Nanobody substitutions against holo-[acyl-carrier-protein] synthase

The target is a bacterial holo-[acyl-carrier-protein] synthase, the enzyme that attaches phosphopantetheine to acyl carrier protein. Its site is a mostly helical surface, rich in arginines and aromatic side chains.

Target sequence: MAVYGIGIDLVRVDRIGAGLQRWGARFLDRLFTPQEQQACSAKAAQVPCLAMRFAAKEAFAKALGTGIRAPLHWRDMEVRNDAAGRPYVVLSQRARRFVEERGVRSWHVSLTDDGLYGAAVVVLEGDPTDSSRTSDPHVTDGEEAEHHAPGNRLGNG

Starting nanobody: EVQLVESGGGQVETGGSLRLSCQASGSVDSIDFMAWFRQRPGKEREFVATIWTDDGDTTYGSSVKGRFTISRDNAKSTVYLQMNSLKPEDTAVYYCYAFTDYGESWGQGTQVTVSS

Folding the sequences together gives this model.
């Protein structure tokens, strides 16, 4: 196992709450996919749910060493839960290509909140033979990383 | 922390133009998006325009769309509001706004007065 990068982010729940209160759908639609909005609206604690997902996206970008911008934009990342409730991140096609070109093969996320803060940690795993992390325009390993979920695209849904 | 300072307000005749500026300082890397709001006499503060720092995407309030343009310089520390075809109902105090890691930040406001 080779760690490509680690990112952590801590997000105030009331900051997300203020954004939602002031901007409503405009805030939600910019930052979260329809699936994330639906998942959080069904929870008794919607705002902590959104805060953790916001933190996850920030943490992902930190782990990669980039900013949140195309092709790794807010809605290019979607936090889902599996049948056991474990969180995972689905990337859009363009975001997946972007991270794979940089040598990332897989990623993991963990979320938590205490009602005041939402937090996320992201661990990226990569091919230890990839040297493209140094801003070199060449990708030294052409191996295509396998997707984490069958066929789904983020955004526009 | 982020501090916001507006400038460019003043008095202008109906049909005229003004350009507002908002200079951000402090923890400017923490800004997710910036916006302009306005408060017309006797009214609640209302949304005017947004610009996102990540990709420059913009949105506008319906009453100003097509007449106002929000933009940002390449340094991404200054945001502008170009106001064209001004009407008396555009008379307001205009506030700069930023959504940041530390929450919301507001400027002190700049007065725009459109005379008939």
């Amino acid at each position: 196992m080779a760690v490509y990068g680690i990112g952590i982010d801590l997000v105030r729940v009331d900051r997300i709450g203020a954004g939602l209160q002031r901007w409503g759908a405009r805030f939600l639609d910019r930052l979260f996919t329809p699936q994330e909005q639906q998942a959080c609206s069904a929870k008794a604690a919607q705002v902590p749910c959104l805060a953790m997902r916001f933190a996850a996206k920030e943490a992902f970008a930190k782990a990669l060493g980039t900013g949140i911008r195309a092709p790794l934009h807010w809605r290019d990342m979607e936090v889902r839960n599996d049948a056991a409730g474990r969180p995972y991140v689905v990337l859009s096609q363009r975001a997946r290509r972007f991270v794979e070109e940089r040598g990332v093969r897989s990623w993991h996320v963990s979320l938590t909140d205490d009602g005041l803060y939402g937090a996320a940690v992201v661990v990226l795993e990569g091919d230890p033979t990839d040297s493209s992390r140094t801003s070199d325009p060449h990708v030294t390993d052409g191996e295509e990383a396998e997707h984490h979920a069958p066929g789904n695209r983020l955004g526009n849904g | 922390e982020v501090q916001l300072v507006e400038s460019g307000g003043g008095q202008v005749e109906t049909g005229g133009s003004l350009r507002l500026s908002c200079q951000a300082s402090g923890s400017v890397d923490s800004i997710d998006f910036m916006a302009w709001f306005r408060q017309r006499p006797g009214k609640e503060r209302e949304f005017v325009a947004t610009i996102w720092t990540d990709d420059g995407d913009t949105t506008y309030g319906s009453s100003v769309k097509g007449r106002f343009t929000i933009s940002r310089d390449n340094a991404k520390s200054t945001v502008y509001l170009q106001m064209n075809s001004l009407k008396p109902e555009d008379t307001a105090v205009y506030y700069c706004y930023a959504f940041t890691d530390y929450g919301e930040s507001w400027g002190q406001g700049t007065q725009v007065t459109v005379s008939s």

All structures and binding outcomes here are computed, not measured. Residues are numbered sequentially along each chain, not by an antibody scheme. Each substitution is made in the working design, the best nanobody so far, and is carried forward only where stated.

What does D32V do in CDR1, where the aspartate forms a salt bridge with target R15 but lies near the like charge of target E58?

Prediction: Predicted binding is much stronger, and D32V enters the working design. The valine rests against target F54 and W74, while binder D54 gains contacts with target I68, A70 and W74. A nonpolar side chain probably suits this aromatic patch better than a charge does.

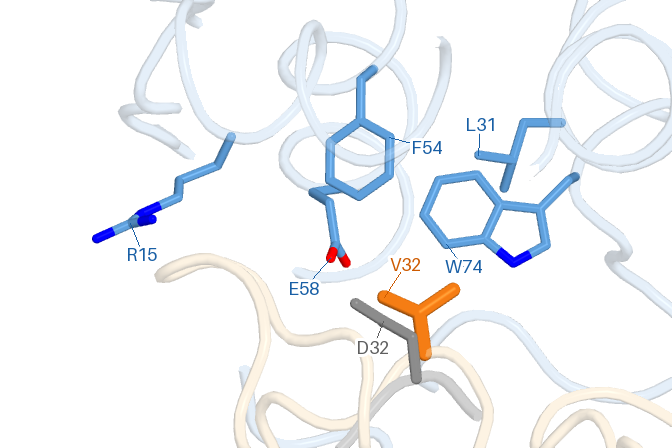
D32V, with the old side chain in gray, the new in orange, and target R15, L31, F54, E58 and W74 in blue. In every panel, a dashed line is a polar contact in that particular model; only those that persist from model to model count as bonds in the text.

Binder Y97, in CDR3, lies against target R22 and W23 and hydrogen-bonds to W23. What follows from Y97P?

Prediction: The design has much weaker predicted binding. Proline only grazes W23 and the nanobody shifts, probably for want of the aromatic ring and its hydroxyl.

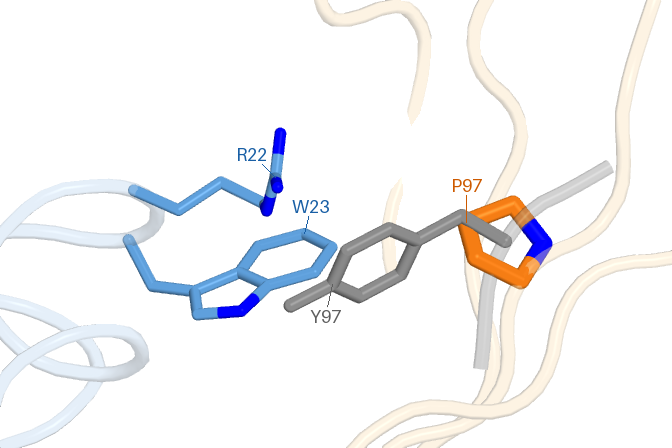
Y97P beside target R22 and W23.

Binder D101, in CDR3, sits near the acidic target residues D9 and E58. How does the charge reversal D101R fare?

Prediction: Predicted binding is about the same. The arginine lies near target K62, so one repulsion may simply replace another.

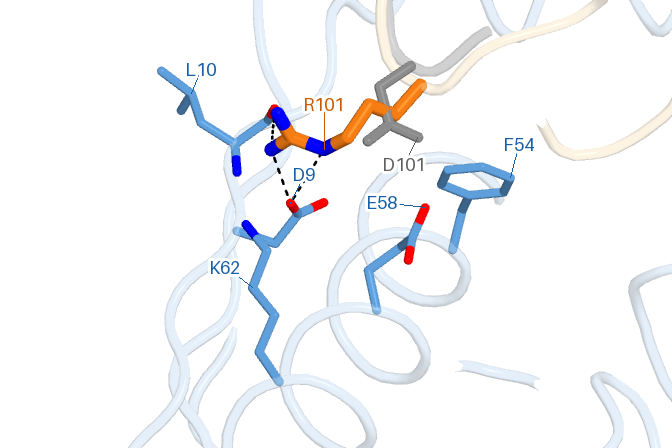
D101R with target D9, E58 and K62.

What if Y97H puts a smaller ring where the tyrosine meets target R22 and W23?

Prediction: Binding is predicted to be much weaker. Histidine finds no lasting contact, and binder D54 loses its hold on target I68 and A70. The smaller, more polar ring seems unable to fill the tyrosine's place.

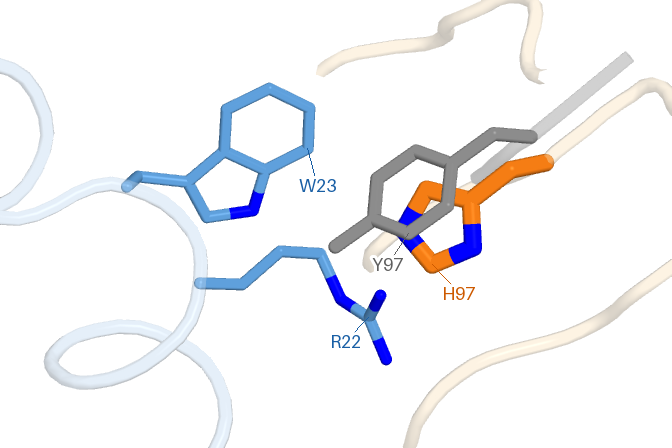
Y97H near target R22 and W23.

Binder D101 is close to target D9 and E58, and binder Y102 makes a backbone hydrogen bond to target R15. What do D101S and Y102S do together?

Prediction: Predicted binding is stronger, and both join the working design. Each serine brushes R15, and S101 also brushes E58. Relief of charge repulsion is plausible, but neither substitution can be credited alone.

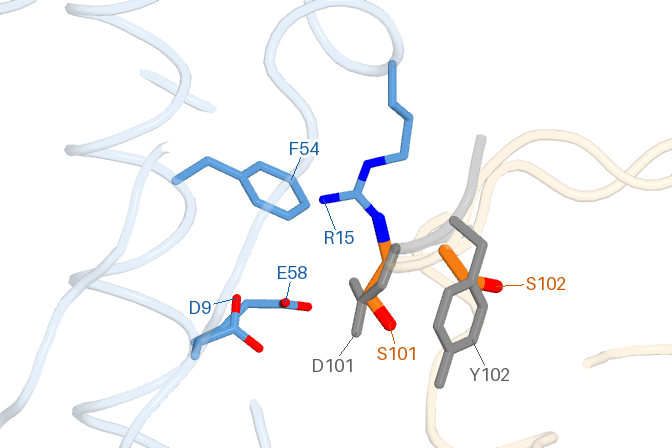
D101S and Y102S with target D9, R15, F54 and E58.

Binder T100, in CDR3, has no consistent contact with the target. What comes of T100S?

Prediction: The result is stronger predicted binding, so T100S is kept. Serine has no consistent contact either, but binder F99 now reaches target I16, and binder W106 meets target R22. Removing a methyl group may help the loop settle.

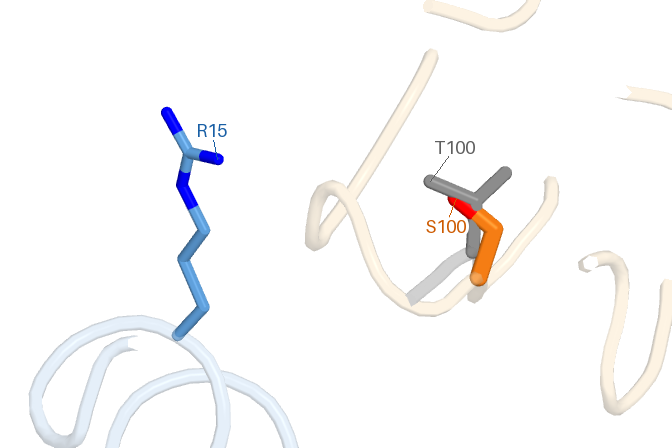
T100S near target R15.

Binder E104, in CDR3, touches target A18 and R22 and forms a salt bridge with the latter. How does E104L compare?

Prediction: Predicted binding becomes much weaker. Leucine lies against target R15 instead, and although some contacts appear elsewhere, binder A35 and T50 lose target W23. The salt bridge likely helps position the nanobody.

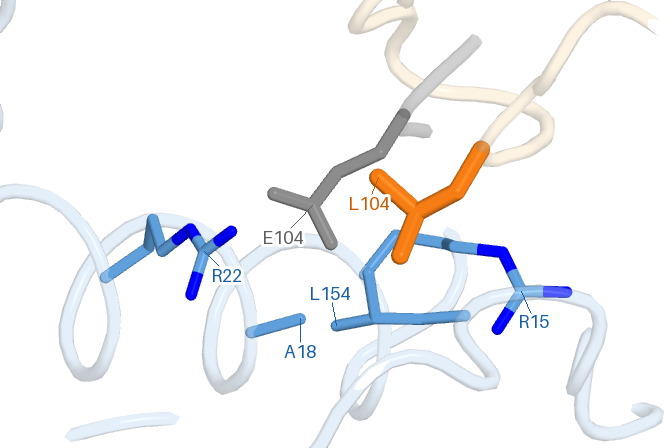
E104L with target R15, A18 and R22.

In the working design, S102 makes a backbone hydrogen bond to target R15. What is the effect of S102E?

Prediction: Predicted binding is essentially unchanged. The backbone bond persists, and the added charge apparently finds no partner.

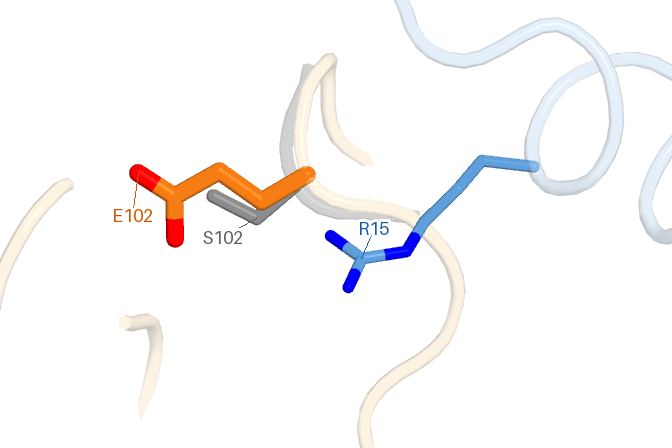
S102E beside target R15.

What happens when Y97K replaces the ring lying against target R22 and W23 with a flexible, positive side chain?

Prediction: Much weaker binding is predicted. The nanobody cannot be placed reliably, so no contacts explain the result. Loss of the ring and repulsion from R22 are both possible causes.

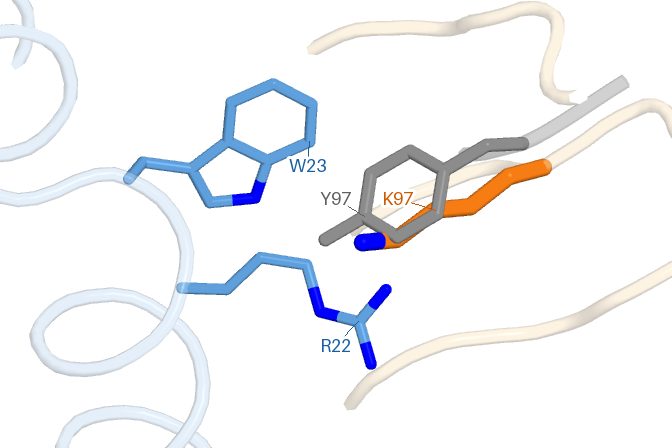
Y97K with target R22 and W23.

Binder G103, in CDR3, makes only glancing contact with target R15. What does G103N do?

Prediction: Predicted binding is weaker. Asparagine also just skims R15, while binder F99 loses target I16 and G19, and binder E104 no longer nestles against target R22. Glycine may allow a backbone shape that positions these neighbors.

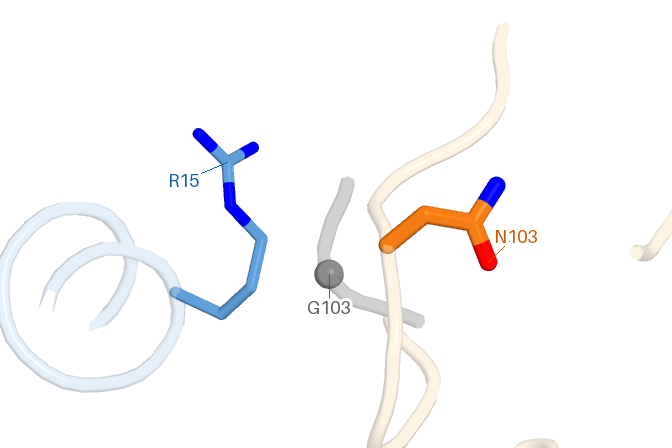
G103N near target R15.

Binder D55, in CDR2, forms a salt bridge with target R30 and touches target H73. How does D55Y fare?

Prediction: This design's predicted binding is much weaker. Tyrosine keeps the H73 contact and hydrogen-bonds to target R94, but the salt bridge goes, and binder D54 loses interactions with target I68, A70 and H73. The aspartate probably helps anchor the whole loop.

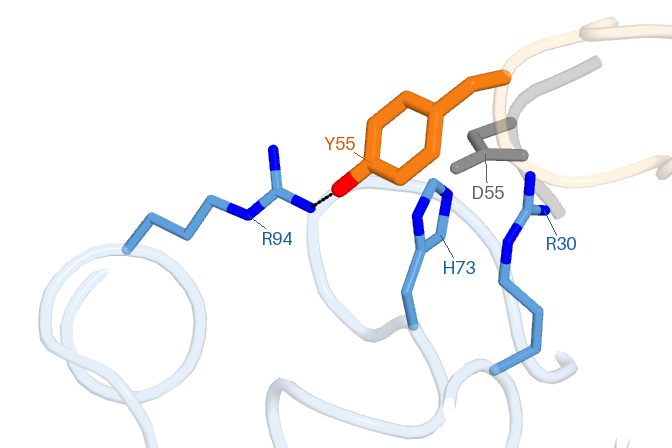
D55Y with target R30, H73 and R94.

What about S102N, at the serine whose backbone bonds to target R15?

Prediction: Predicted binding holds about level. Asparagine makes the same bond as serine and glutamate, suggesting that the choice among these side chains matters little.

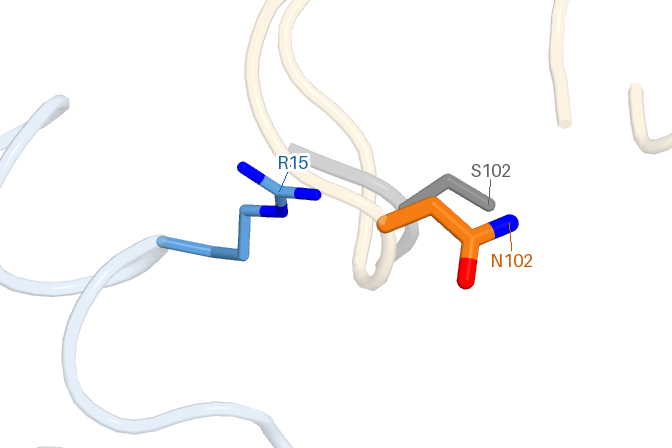
S102N beside target R15.

Binder S101 lightly touches target E58. What follows when S101G removes its side chain?

Prediction: There is little change in predicted binding. Glycine makes only marginal contact with target V11, F54 and E58, so the serine hydroxyl appears dispensable.

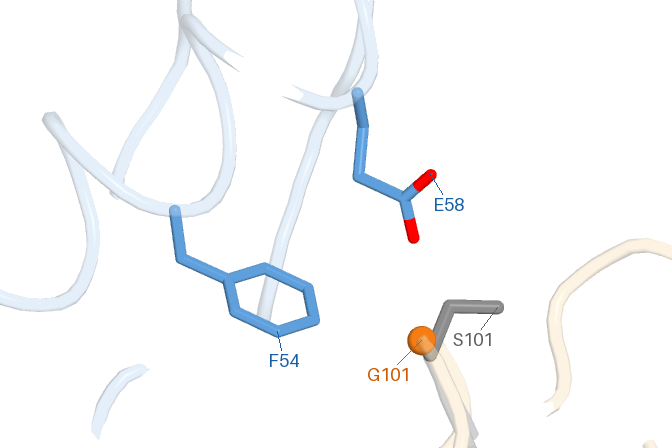
S101G with target F54 and E58.

Binder V32 contacts target F54 and W74, while binder F99, in CDR3, sits among target R15, I16, G19, F27 and F54. What do V32L and F99I do together?

Prediction: The pair makes predicted binding much weaker. Leucine adds target L31 to the valine's contacts, isoleucine scarcely reaches G19 and F27, and binder D54 loses interactions with target I68, A70 and W74. The missing ring could be responsible, as could crowding by leucine, and this design does not separate the two.

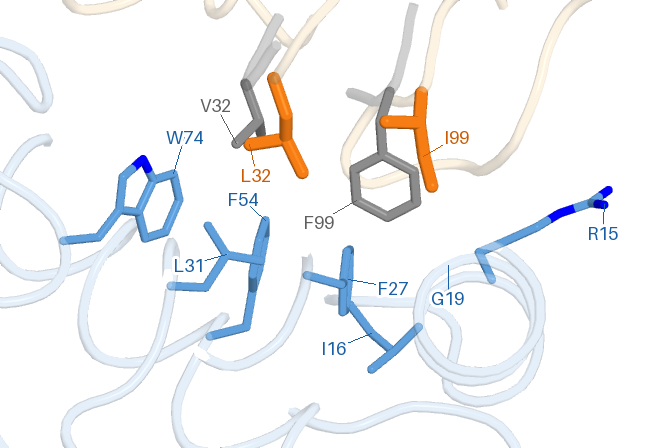
V32L and F99I among target R15, I16, G19, F27, L31, F54 and W74.

Y97F removes only the hydroxyl from the tyrosine that lies against target R22 and hydrogen-bonds to target W23. What is the effect?

Prediction: Binding is predicted to be weaker. Phenylalanine still touches both residues but lacks the hydrogen bond, and binder F99 loses target I16. The drop is smaller than with proline, histidine or lysine, suggesting that ring and hydroxyl both contribute.

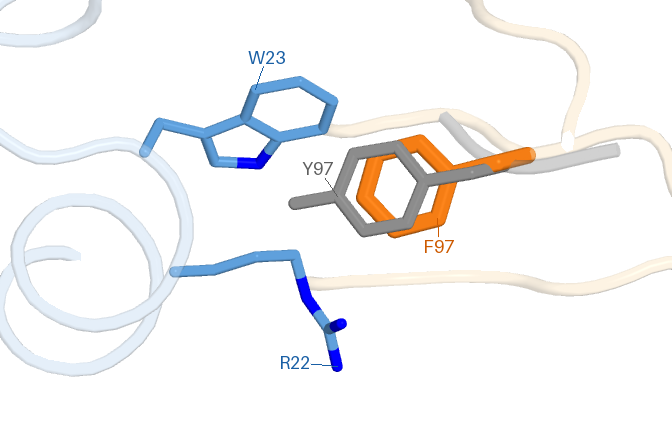
Y97F beside target R22 and W23.

How does Y97Q fare, with an amide replacing the tyrosine ring next to target R22 and W23?

Prediction: Predicted binding is much weaker. Glutamine hardly reaches W23, and binder F99 loses target I16 and G19, though binder T59 gains a hydrogen bond to target R26. A polar group without the ring seems insufficient.

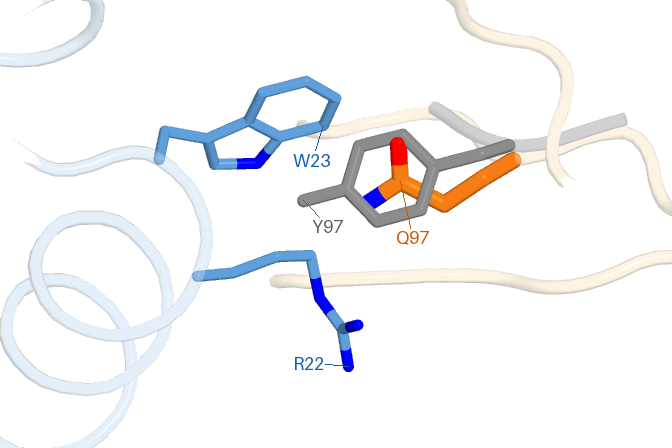
Y97Q near target R22 and W23.

The best design overall carries D32V, T100S, D101S and Y102S. Its predicted binding is much stronger than that of the starting nanobody, and its interface is modelled with confidence.

Final nanobody: EVQLVESGGGQVETGGSLRLSCQASGSVDSIVFMAWFRQRPGKEREFVATIWTDDGDTTYGSSVKGRFTISRDNAKSTVYLQMNSLKPEDTAVYYCYAFSSSGESWGQGTQVTVSS

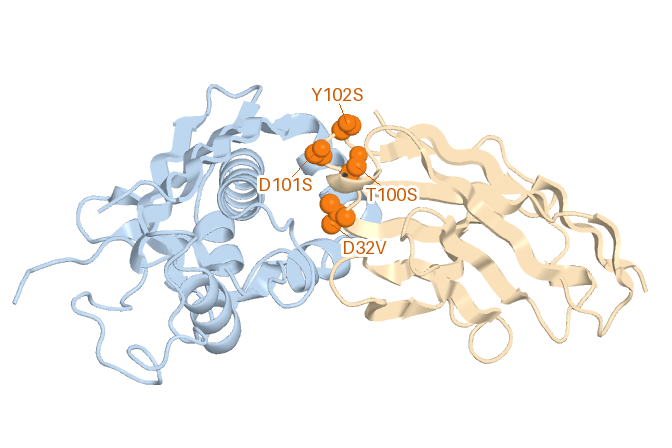
The final complex, with the target in pale blue, the binder in pale orange and the side chains that differ from the start as orange spheres.

Against this target, the predictions favor a nonpolar and aromatic core flanked by acids that pair with arginines. On the binder, that means valine at 32 against target F54 and W74, and tyrosine at 97 against target R22 and W23. Binder F99 also looks central, though it is changed only in a pair. Binder D55 and E104 are best left acidic, facing target R30 and R22 respectively. Binder D54 and D57 also pair with R30, and binder F33, F37 and F47 surround W23, but these positions are untested.

In CDR3, the predictions favor serine at 100, serine or glycine at 101 and glycine at 103, while 102 accepts serine, asparagine or glutamate. They argue against an aspartate at 32, any tested replacement of Y97, and trading the salt bridges at 55 or 104 for bulky, uncharged side chains.